# Editing a nanobody against a 4-oxalocrotonate tautomerase family enzyme

The target enzyme: MPHIVVHVSGQSDPATNRRIVDSVAQLTQSVLGKKLPVIAITLQHIPHDLWFIGGQPLSELGKNAFHLDISVTDETNTKAEKARFIREIYASFQQILGELHECSYVHVIDARAAAYGYGGATQEYRHQKAGL

The starting nanobody, numbered sequentially rather than by an antibody scheme: EVQLVESGGGLVQPGGSLRLSCAASGFDISTYFMSWVRQAPGKGLEWIGVIYLFGSTEYNPSLKSLVTISRDNSKNTLYLQMNSLRAEDTATYYCARNPPGSFGENLGGFDIWGQGTTVTVSS

Co-folded model of the target and the binder:
Amino acid sequence: MPHIVVHVSGQSDPATNRRIVDSVAQLTQSVLGKKLPVIAITLQHIPHDLWFIGGQPLSELGKNAFHLDISVTDETNTKAEKARFIREIYASFQQILGELHECSYVHVIDARAAAYGYGGATQEYRHQKAGL
Amino acid sequence: EVQLVESGGGLVQPGGSLRLSCAASGFDISTYFMSWVRQAPGKGLEWIGVIYLFGSTEYNPSLKSLVTISRDNSKNTLYLQMNSLRAEDTATYYCARNPPGSFGENLGGFDIWGQGTTVTVSS
């Protein structure tokens, strides 16, 4: 049950936002095995002159960047799946944004099932209710 | 076995309309980006457009006013509606599956193709 927070450099553009949302959702399903209807994605756009890497703004570096945090229930994804997700998300953002700064981060956060949930229920509760 | 099978091609008069179908089997089209591509006789491939997971579409700008891509996930079927057809729209039309993370406008990397259906626009 992932919730995903994406920060993207530059101005909001509906066509670019659509590509980001659909690509992130697709990779979350295809690589991490999560169900599309419950993937929640938020986007936040940060102007290039407000995003700093190595002390310099992206506007001076001539680069784009992103930051993606995804929370997944612990023990539901392997190291190999996470590594593939990090690689393929980065490649997708390179195609979408171009001129991508290498210091664009993907953070896969393993959440404890008893401390993570949606719809008012923990993932631990959902696991026990399913008899797993 | 993963397959895409196009149908609905044929002869149509200039100014006419035609709806092509692409039936998918062996995979769920709701989990992939899906594209339409065409090839006129003696010409190269031309990307028509893509439909994304949640139903939004993106088209080749030169064809945008002439075509509409849709799908019916319950029938596992992709559609291409073409209107106001002209002689230059005569081509073989293919549906294709985009690999994860690919948008298709560069024509590279479709991992599954249909066999094509031929549309002829002629008086």

Every structure and outcome below is a computed prediction, not a laboratory measurement.

## Round 1: Thr31→Met

Thr31, in the binder's CDR1 loop, rested against the target's Gln29. Here's what methionine did to predicted affinity: it left it about the same. Met31 kept that contact and added a backbone hydrogen bond to target Gln26, apparently to little effect. The starting design remained the running best.

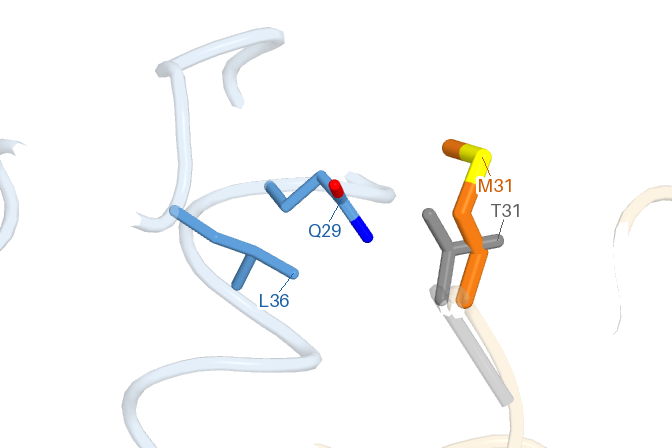
Thr31→Met beside target Gln29 and Leu36, with the old side chain gray, the new one orange and target residues blue. These views use one predicted model apiece and draw its polar contacts as dashes; the text counts only contacts that most of the models share.

## Round 2: Tyr32→Gly

Next along CDR1, Tyr32 only grazed target Gln26. With glycine in its place, predicted binding was roughly maintained. Gly32 was just as peripheral, suggesting that the ring had contributed little. The replacement was not kept.

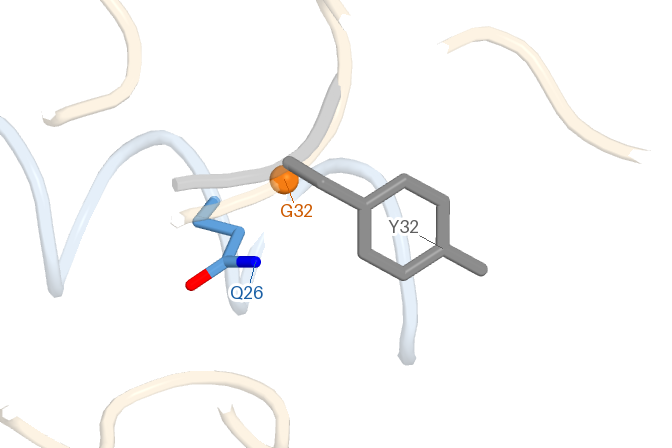
Tyr32→Gly beside target Gln26.

## Round 3: Phe103→Asp

Phe103, in CDR3, lay against the target's Arg19, Gln95 and Ile96. With aspartate there, the modelled association deteriorated sharply. No reliable pose emerged, so the new contacts were unknown, but a small charged group probably could not replace the ring's nonpolar packing.

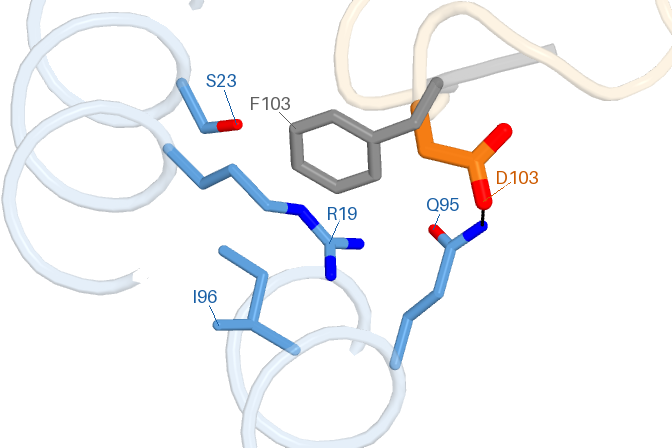
Phe103→Asp among target Arg19, Ser23, Gln95 and Ile96.

## Round 4: Gly104→Ala

Gly104 in CDR3 had no consistent contact with the target. Alanine versus the running best: stronger in the prediction, and carried forward.

Ala104 merely brushed target Gln95, but backbone hydrogen bonds appeared from binder Gly101 to target Ser92 and from binder Phe103 to Gln95. Alanine is less flexible than glycine and may have steadied the loop.

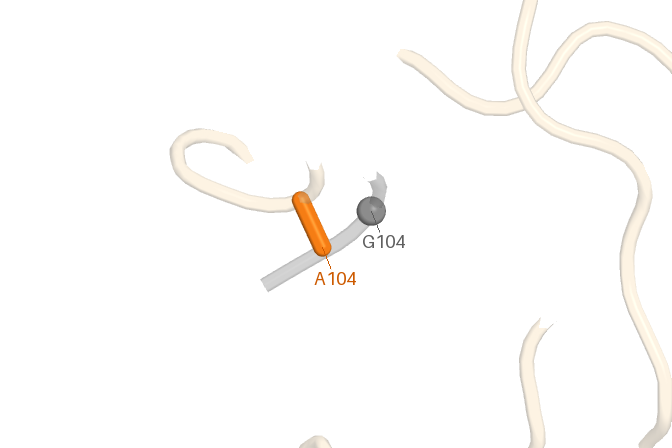
Gly104→Ala, with no target residue near enough to be drawn.

## Round 5: Tyr52→Leu

Let's talk about Tyr52→Leu, at a CDR2 position that leaned on target Asp22. It helped predicted binding and joined the running best.

Leu52 kept the contact, while binder Leu53 gained packing against Asp22. The binder's Glu58 also settled against target Arg19, and its Glu105 hydrogen-bonded to target Gln95. The smaller side chain perhaps let the surfaces sit closer.

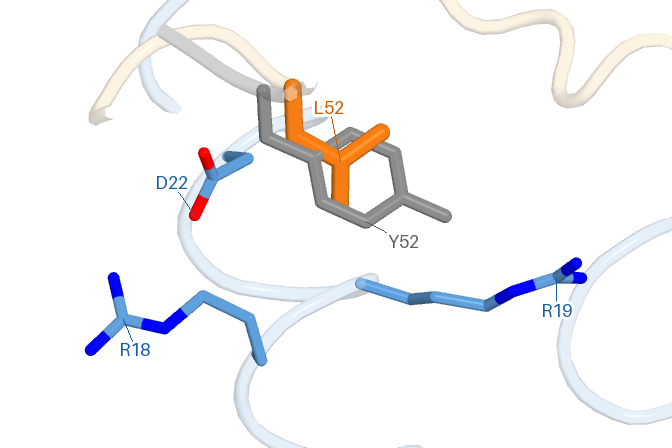
Tyr52→Leu beside target Arg18, Arg19 and Asp22.

## Round 6: Phe54→Arg

Phe54 in CDR2 covered Asp22 and Ala25 on a target helix, with a backbone hydrogen bond to Asp22. Here's what arginine did: it greatly lowered predicted affinity.

Arg54 formed a salt bridge with Asp22, but the old contacts vanished, and binder Leu53 lost its packing against target Asp22 and Leu36. The charge pair apparently could not make up for them.

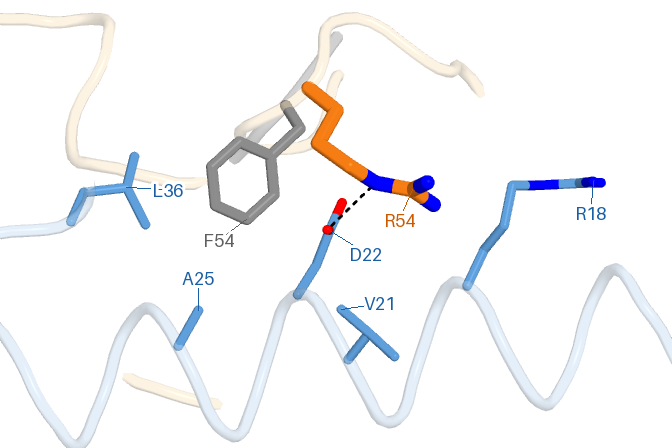
Phe54→Arg near target Arg18, Asp22, Ala25 and Leu36.

## Round 7: Phe54→His

Histidine was next to replace the ring lying over target Asp22 and Ala25. With it applied, computed binding was much reduced. His54 hydrogen-bonded to target Arg18 and Asp22 but lost the packing and backbone bond. A smaller, polar ring seemed a poor match for this patch.

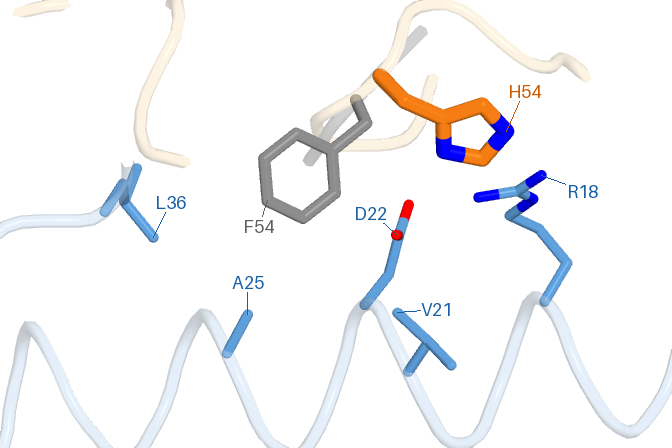
Phe54→His near target Arg18, Asp22 and Ala25.

## Round 8: Gly101→Asp

Gly101 in CDR3 made backbone hydrogen bonds to target Gln26 and Ser92. With aspartate, the predicted association deteriorated badly.

Asp101 pressed against target Leu27 and Ser92 but kept only the Gln26 bond, and binder Phe103 lost its hold on target Gln95. Added bulk or charge probably displaced a closely fitting loop.

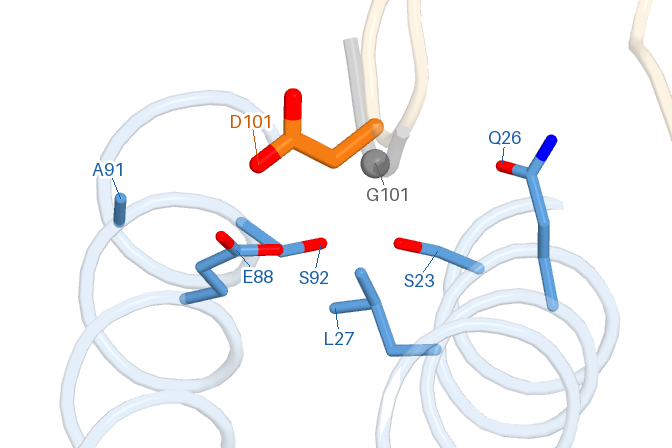
Gly101→Asp among target Gln26, Leu27 and Ser92.

## Round 9: Phe103→Trp

Binder Phe103 now touched target Arg19, Ser23, Gln95 and Ile96, with a backbone hydrogen bond to Gln95. Tryptophan versus the running best: weaker, as modelled.

Trp103 retained most contacts and hydrogen-bonded to Ser23, while binder Glu105 lost its bond to Gln95. The larger ring may have nudged the loop, though the contacts offered little explanation.

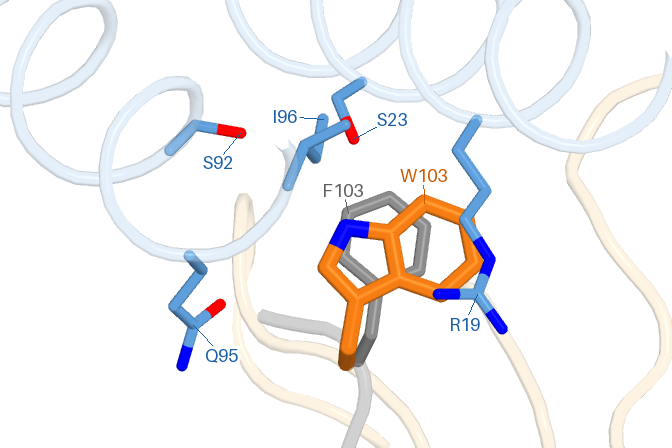
Phe103→Trp among target Arg19, Ser23, Gln95 and Ile96.

## Round 10: Phe103→Leu

Consider leucine in place of the same ring, which reached from target Arg19 to Ile96. It hurt predicted binding. Leu103 kept the backbone bond to target Gln95 but packed only against Arg19. Being nonpolar was apparently insufficient without phenylalanine's reach and shape.

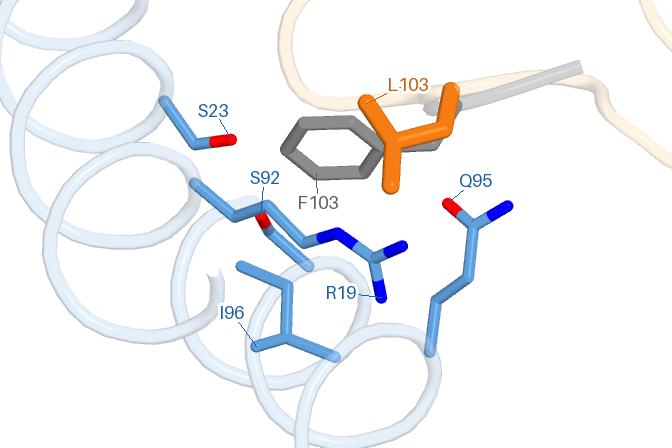
Phe103→Leu among target Arg19, Ser23, Gln95 and Ile96.

## Round 11: Phe33→Gln

Phe33 in CDR1 spanned target Asp22, Ser23 and Gln26. Here's what glutamine did: it lowered computed affinity.

Gln33 traded that packing for hydrogen bonds to Asp22 and Gln26, and the binder's Leu53, Ser56 and Phe103 lost contacts too. Even this polar stretch of helix seemed to prefer a ring's flat face.

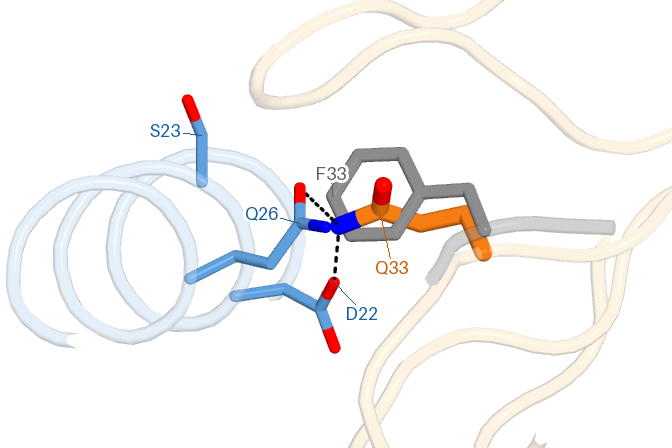
Phe33→Gln beside target Asp22, Ser23 and Gln26.

## Round 12: Phe54→Leu

This replacement put a branched, nonpolar side chain where binder Phe54 met target Asp22 and Ala25. With it applied, predicted binding fell steeply.

Leu54 only skimmed the target, and both it and binder Leu53 lost their backbone bonds to Asp22. Alongside arginine and histidine, this suggested a need for something both flat and nonpolar.

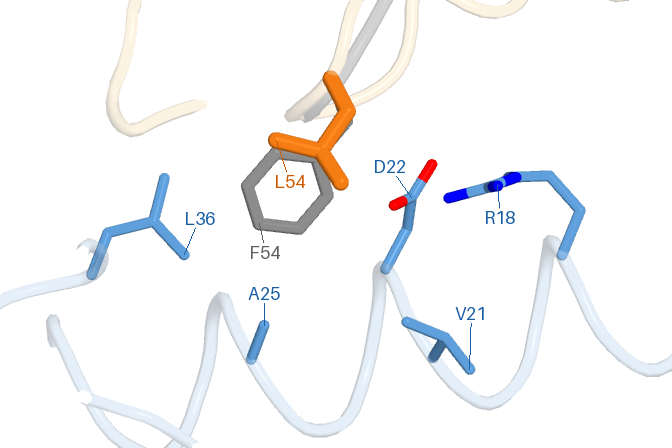
Phe54→Leu near target Arg18, Asp22, Ala25 and Leu36.

## Round 13: Thr31→Met, Asn98→His and Leu107→Pro

Binder Thr31 touched target Gln29 and by now had a backbone hydrogen bond to target Gln26. Asn98 and Leu107, in CDR3, made no lasting target contact. With methionine, histidine and proline respectively, the modelled association improved, and all three were kept.

Met31 additionally reached target Leu36, while His98 and Pro107 stayed off the interface. Binder Leu52 gained contact with target Arg19, and binder Ala104 a backbone bond to target Gln95, although some other Gln95 contacts disappeared. Proline might have stiffened CDR3, but no single replacement could be credited, and Met31 alone had been neutral in the starting design.

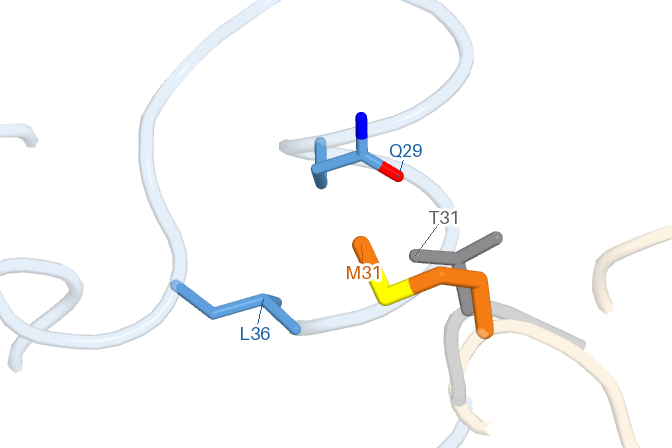
Thr31→Met beside target Gln29 and Leu36.

## Round 14: Phe33→Trp, Pro100→Val and Phe103→Ala

Binder Phe33 lay on target Asp22, Ser23 and Gln26. In CDR3, Pro100 brushed target Gln26, Leu27 and Ser30, while Phe103 nestled against target Arg19, Ser23 and Ile96. The three replacements versus the running best: predicted weaker.

Val100 packed against Gln26 and Leu27, but Trp33 touched only Arg19 and Asp22. Ala103 made backbone bonds yet packed only against Ile96. Losing the phenylalanines' fit was a plausible cause, though the effects could not be separated.

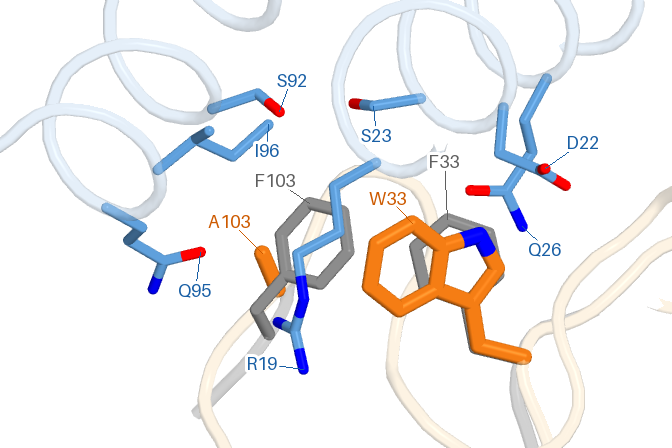
Phe103→Ala and Phe33→Trp among target Arg19, Asp22, Ser23, Gln26 and Ile96.

## Round 15: Ser102→Phe

Let's talk about Ser102→Phe, which replaced a CDR3 residue hydrogen-bonded to target Gln95. It hurt predicted binding. Phe102 rested on target Ala91 and Gln95, but that bond disappeared, as did binder Ala104's backbone bond to Gln95. Here, polar contacts probably mattered more than extra packing.

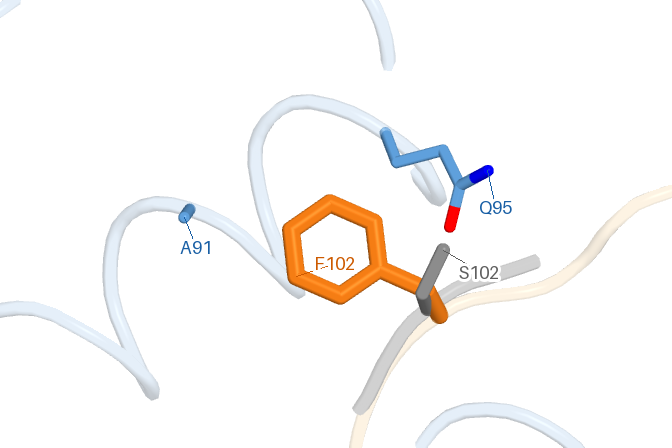
Ser102→Phe beside target Ala91 and Gln95.

## Round 16: Phe103→Ser

Serine replaced the binder ring that sat against target Arg19, Ser23 and Ile96. Here's what it did to predicted affinity: it lowered it. Ser103 hydrogen-bonded to target Arg19 and Gln95 but no longer packed against Ser23 or Ile96. Again, new hydrogen bonds seemed not to repay a lost ring.

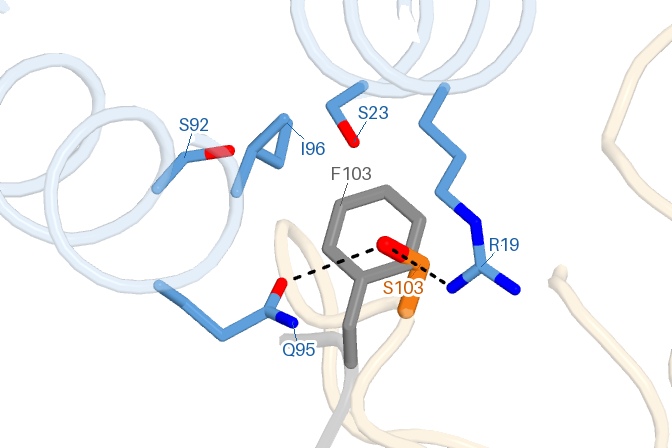
Phe103→Ser among target Arg19, Ser23, Gln95 and Ile96.

## The resulting design

The overall best carried Thr31→Met, Tyr52→Leu, Asn98→His, Gly104→Ala and Leu107→Pro. It was predicted to bind far better than the starting nanobody, with a confidently modelled interface.

Its sequence: EVQLVESGGGLVQPGGSLRLSCAASGFDISMYFMSWVRQAPGKGLEWIGVILLFGSTEYNPSLKSLVTISRDNSKNTLYLQMNSLRAEDTATYYCARHPPGSFAENPGGFDIWGQGTTVTVSS

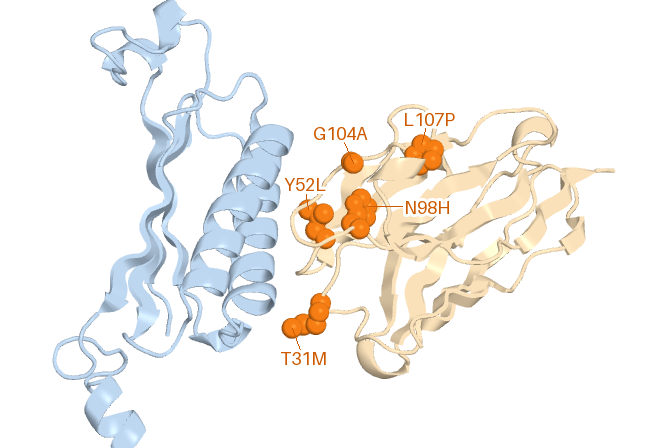
The final complex, with the target pale blue, the binder pale orange and the changed side chains as orange spheres.

## What this target wants

The predictions favored phenylalanine at binder positions 33, 54 and 103. The first two covered the target helix around Asp22, while the third spanned target Arg19, Ser23 and Ile96. Leucine suited binder position 52 better than tyrosine. The binder's Leu53 packing and its Glu58 salt bridge to target Arg19 also supported the modelled interface, though neither position was varied.

In CDR3, the predictions favored small residues around Phe103: Gly101, Ser102 and Ala104, which together hydrogen-bonded to target Gln26, Ser92 and Gln95. Binder Met31, His98 and Pro107 showed a benefit only as a set.

The changes to avoid were aspartate at 101, a bulky ring at 102, and trading the well-fitted phenylalanines for polar, charged or differently shaped side chains. The predicted gains came from keeping those rings and adjusting the residues around them.